The target, ribosomal RNA small subunit methyltransferase G: MADLDPVQHEGLLRVLGEAQRIGALGTQPVHEIIDHATAFVDALPITTQSCVDLGSGAGVPGLVIAIARPHLQVTLVDRRSKRTDSLQRAVLVLGIHDRVTVVCADVEDFSRRPGIRRSFDAACARGFGPPVYTIEWSSELVRTGGVVVVSEPPAESPDRWEHLQLEPLGIARYQRTGRVAVFHVEHS

The starting design, a 68-residue minibinder: MLFDELARARAEAREAFAELAPSVPPDAIVSVEVPLRDADGRPIEGYTVTFLYDFATGGMNPTIRLDR

The site comprised a target helix bearing Q88 and L92, a loop with H97, a strand from T101 to A105, and the stretch from D109 to I116. The binder's third strand paired with the target strand through backbone hydrogen bonds, while its second strand lay against the helix.

All structures and outcomes here were computed, and none was measured. Each round made one or two swaps in the parent, the best design up to that point. Swaps always refer to binder residues, and their contact partners to target residues.

## Round 1: L66M

Binder L66, on the third strand, shared a backbone hydrogen bond with target C104 and rested against A105, D109, F110 and R113. L66M ranked lower and was dropped. Methionine kept all these contacts except R113, suggesting that branched leucine fitted this spot better.

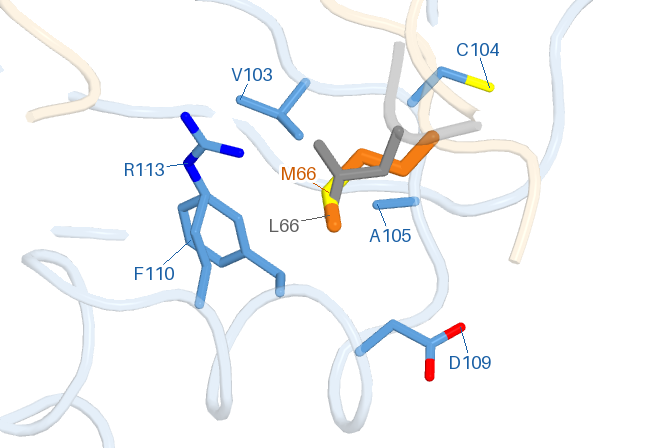
L66M beside target V103, C104, A105, D109, F110 and R113, with the old side chain gray, the new one orange and target residues blue. These views use one predicted model apiece and draw its polar contacts as dashes; some don't hold up in repeat predictions, and the text doesn't count them.

## Round 2: N61W

On the same strand, N61 hydrogen-bonded with target Q88 and leaned on L92 and H97. With N61W, computed binding went down sharply. The variant could not be placed reliably, perhaps because bulky tryptophan could not reproduce asparagine's close polar fit.

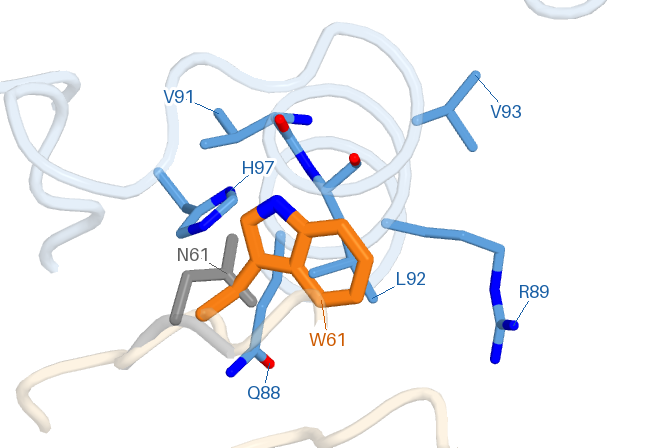
N61W overlaid on the parent's pose, near target Q88, L92 and H97.

## Round 3: G59A

G59, also on the third strand, only grazed target L92 and H97. G59A ranked higher and became the parent. Alanine settled against L92 and binder L52 reached target R89, although backbone hydrogen bonds to R113 were lost. The added methyl probably filled a small hydrophobic gap.

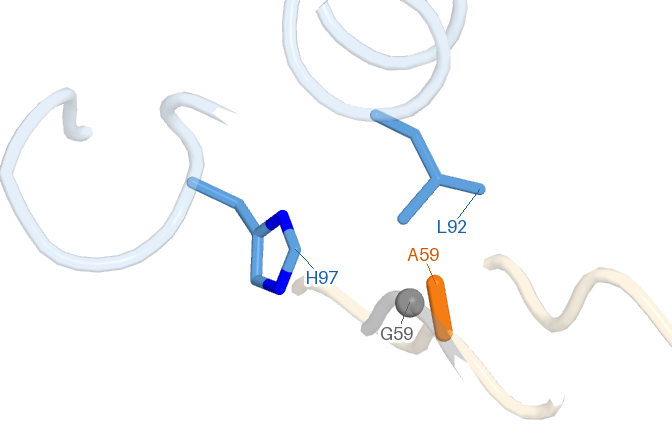
G59A with target L92 and H97.

## Round 4: I64N

The backbone of I64 paired with target V102 and C104. I64N made a far poorer predicted binder, with no dependable placement. Asparagine offers the same backbone groups, so isoleucine's hydrophobicity or preference for strands may have supported the pairing.

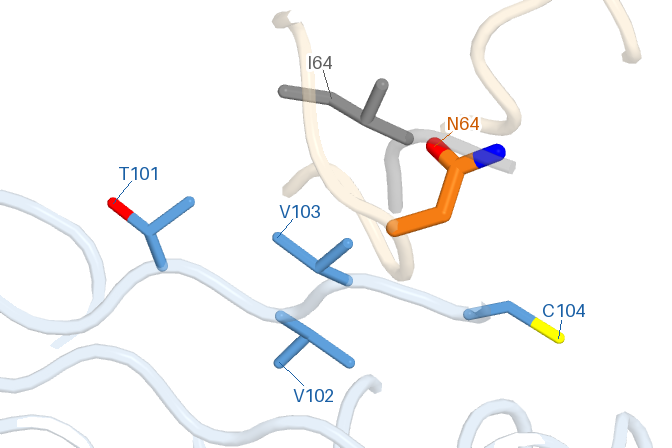
I64N overlaid on the parent's pose, along target T101 to C104.

## Round 5: V30A and M60L

V30, on the first strand, had no lasting target contact, and M60, on the third, brushed L92 and H97. Together, V30A and M60L ranked far lower. Neither new residue gained a contact, and binder A59 and N61 lost their hold on target L92. Altered packing within the binder was one possible cause.

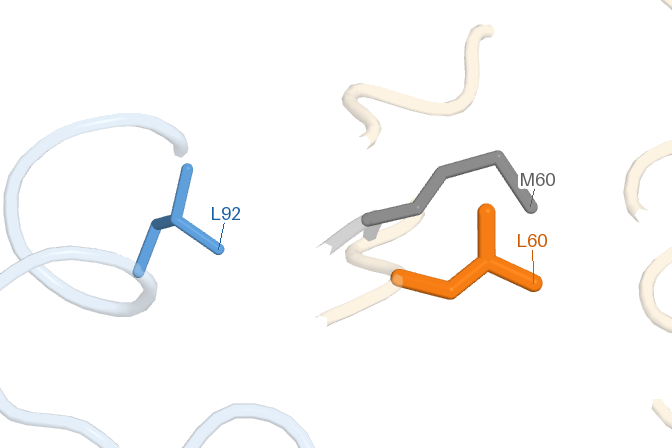
M60L near target L92.

## Round 6: N61L

N61L replaced the asparagine bonded to target Q88 with a similarly sized nonpolar residue. Computed binding fell steeply, and no convincing complex emerged. Since leucine and tryptophan fared alike, the side-chain hydrogen bond to Q88's backbone probably mattered more than size alone.

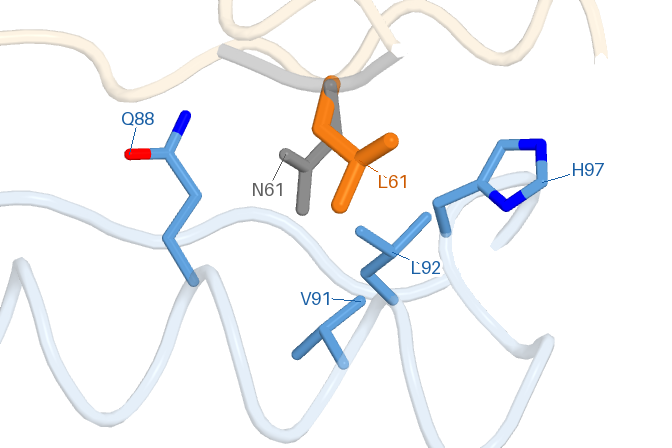
N61L among target Q88, V91, L92 and H97.

## Round 7: I29M and L52I

I29, on the first strand, skimmed target R89, while L52, on the second, lay across Q88, R89 and L92. The design carrying I29M and L52I ranked much lower, and its position was uncertain. Isoleucine branches nearer the backbone and may have fitted the helix poorly, but either swap could have been responsible.

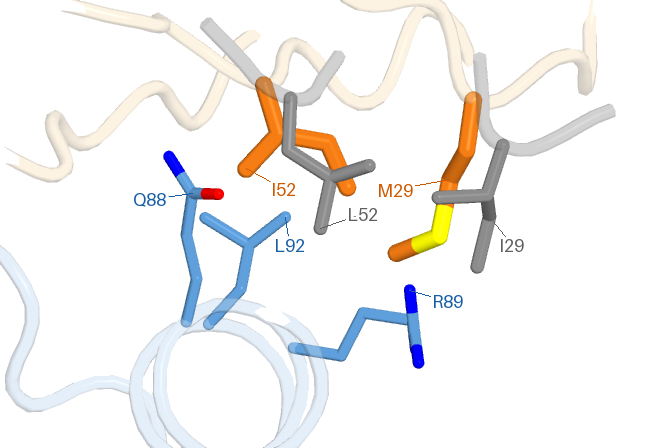
L52I and I29M with target Q88, R89 and L92.

## Round 8: Y47D and T50R

On the second strand, Y47 lay against target R113 and hydrogen-bonded to it, and T50's backbone bonded to Q88. Y47D with T50R gave a better predicted binder, the new parent. D47 formed a salt bridge with R113. R50 formed another with target D85 and added a side-chain hydrogen bond to Q88. Complementary charges plausibly helped, though neither swap was tested alone.

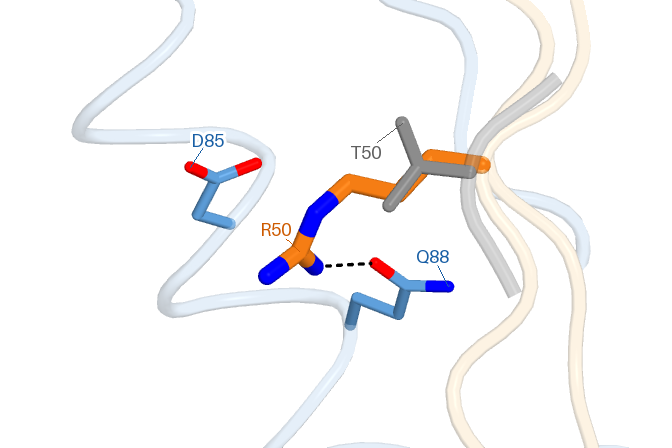
T50R with target D85 and Q88.

## Round 9: R50T and M60L

R50T removed the arginine engaging target D85 and Q88, while M60L changed the methionine at the fringe of L92 and H97. This pair ranked far below the parent. T50 now met target G115, and binder L52 and A59 left L92, suggesting that the binder had shifted away from the helix. Losing the salt bridge may have contributed, but so may M60L.

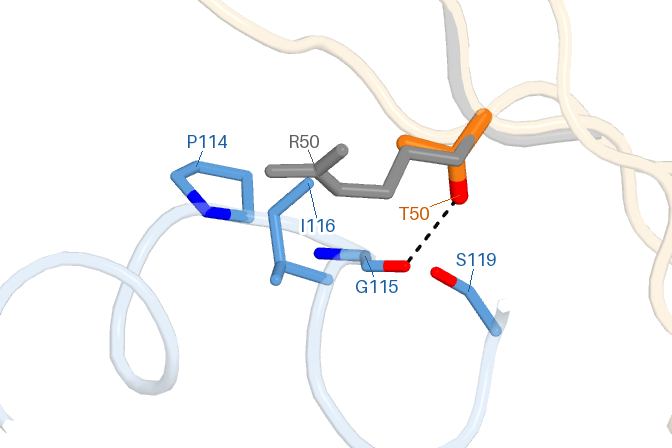
R50T near target P114, G115, I116 and S119, with the parent overlaid on the new pose.

## Round 10: R65W and D67H

R65, on the third strand, contacted target C104, and loop residue D67 just reached D109. Computed binding went down with R65W and D67H. Tryptophan added target S81, histidine pressed against D109, and binder E5 formed a salt bridge with R113, while binder A59 traded L92 for H97. These contacts did not clearly explain the decline.

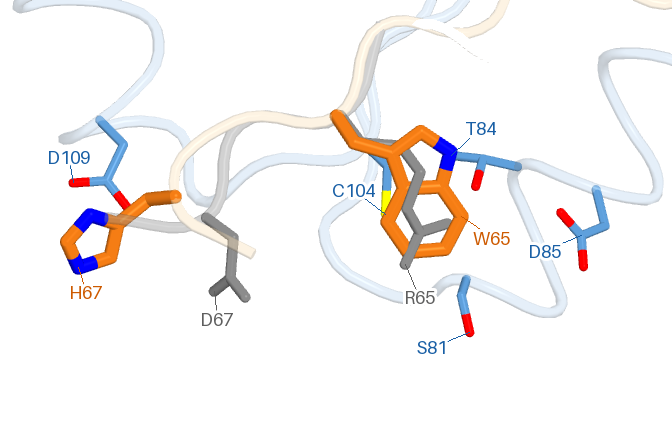
R65W and D67H with target S81, C104 and D109.

## Round 11: L2M and R65K

Near the binder's N-terminus, L2 lightly touched target I116, while R65 sat against C104. L2M plus R65K produced a much poorer predicted binder. Lysine retained C104, M2 grazed R113, and binder E5 again bridged to R113. Such modest changes left the large drop unexplained.

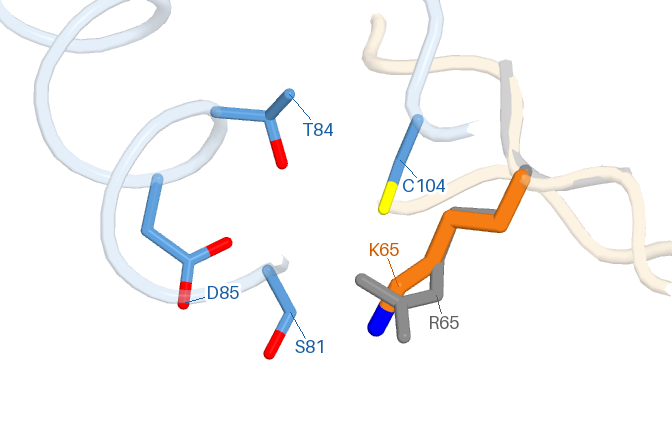
R65K with target S81, T84, D85 and C104.

## Round 12: F3P and D47Y

F3, in the binder's first helix, had no consistent target contact, and D47 held its salt bridge with R113. With F3P and D47Y, computed binding went up, and both were carried forward. The restored tyrosine regained its packing and hydrogen bond with R113, and binder M1 met target I116. Tyrosine may have suited arginine's broad surface, or proline, itself clear of the target, may have positioned the N-terminus.

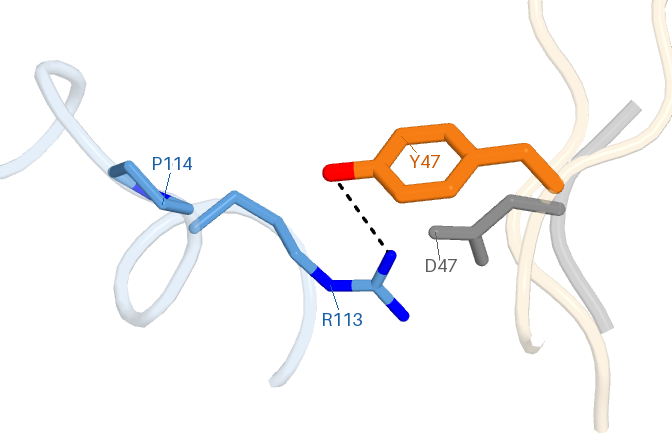
D47Y with target R113 and P114.

## Round 13: M1D

M1D put a charge in place of the methionine resting on target I116. It ranked lower. Aspartate found no stable partner, and binder L66 lost contact with target F110. A hydrophobic side chain likely suited I116 better.

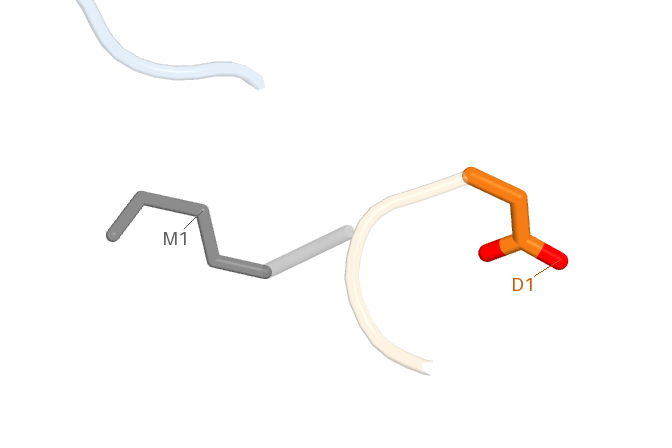
M1D, with the parent overlaid on the new pose.

## Round 14: D38T and L52Y

Loop residue D38 made no regular target contact, whereas L52 spanned Q88, R89 and L92. D38T with L52Y ranked far lower. T38 stayed off the interface. Tyrosine gave up L92 and hydrogen-bonded to target D85, which lost its salt bridge with binder R50. The larger ring may have displaced that arginine, though D38T's part was unknown.

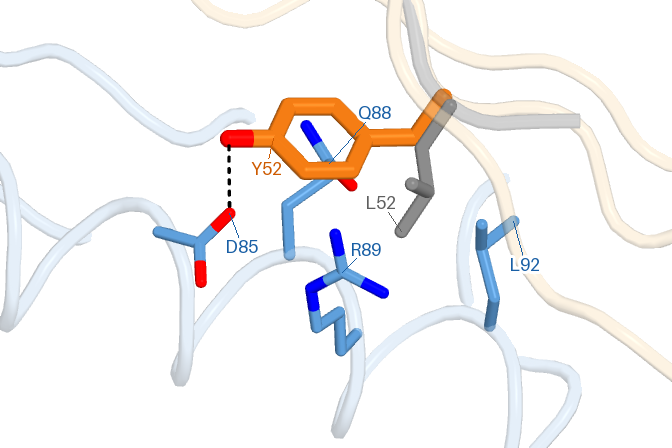
L52Y with target D85, Q88, R89 and L92.

## Round 15: L52F and P62A

L52F changed the same helix-facing leucine, and P62A replaced a third-strand proline in marginal contact with target Q88 and V102. The result was a poorer predicted binder. Phenylalanine, like tyrosine, exchanged L92 for D85. Binder A62 gained a backbone hydrogen bond to Q88 as R50 lost its own. An aromatic ring again seemed ill-suited, although the second swap blurred the comparison.

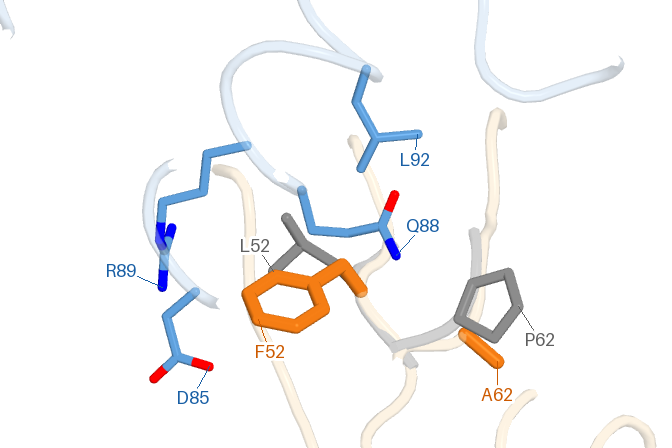
L52F and P62A with target D85, Q88, R89 and L92.

## Round 16: M60H and R65L

M60 bordered target L92 and H97, and R65 lay on C104. M60H and R65L sent computed binding far down. Both positions kept their contacts, and small shifts elsewhere offered no clear explanation. Every design lacking M60 had ranked far lower, hinting at a structural role, but each carried another swap.

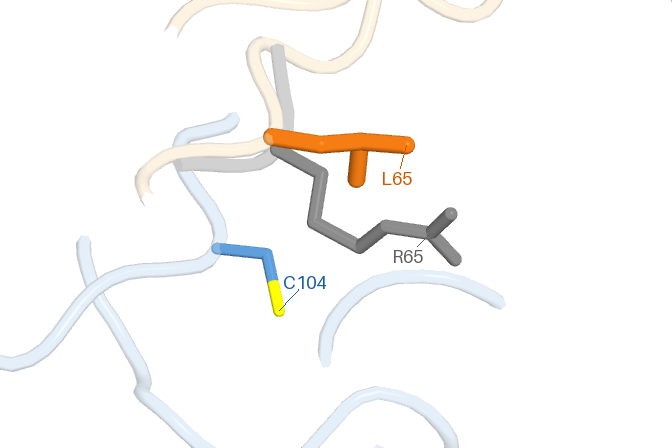
R65L beside target C104.

## Round 17: L52Q

L52Q placed a polar amide where leucine had covered target Q88, R89 and L92. It ranked far lower, with no reliable bound arrangement. Alongside the isoleucine and aromatic variants, this suggested a need for both leucine's hydrophobicity and its shape.

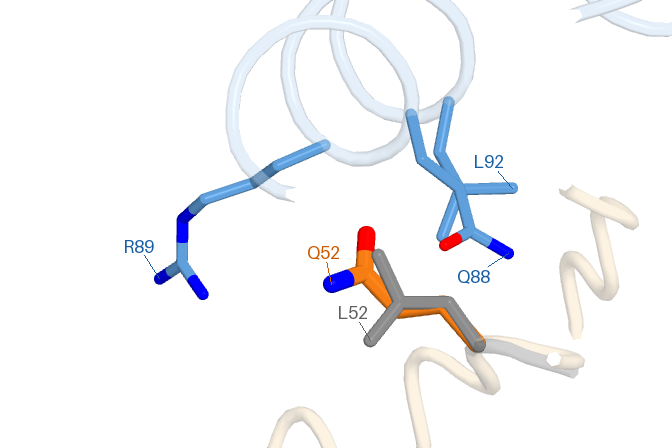
L52Q overlaid on the parent's pose, near target Q88, R89 and L92.

## The best design

The round 12 design was best overall, ranking far above the start with a confidently predicted interface. It carried F3P, T50R and G59A, Y47D having been reversed.

Its sequence: MLPDELARARAEAREAFAELAPSVPPDAIVSVEVPLRDADGRPIEGYTVRFLYDFATGAMNPTIRLDR

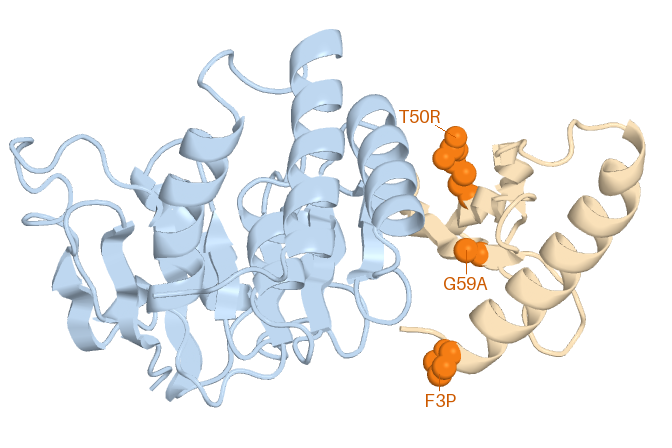
The final complex, with the target pale blue, the binder pale orange and side chains differing from the start as orange spheres.

## What the target wanted

The predictions favored a binder strand paired with target V102 and C104, carrying hydrophobic I64 and L66. Against the target helix, they favored leucine at binder position 52, a small alanine at 59 beside L92, and asparagine at 61 for hydrogen bonding to Q88. Methionine at position 1 suited target I116. Binder R50 opposite D85 and Y47 against R113 also featured in the best design, though their support came only from paired swaps.

The predictions disfavored the polar replacements tried at binder positions 1, 52 and 64, leucine or tryptophan at 61, and methionine at 66. Less certainly, they argued against aromatic rings at 52 and against replacing M60 or R65. Extra contacts alone did not ensure better computed binding, and every improvement preserved the contacts with target Q88 and L92.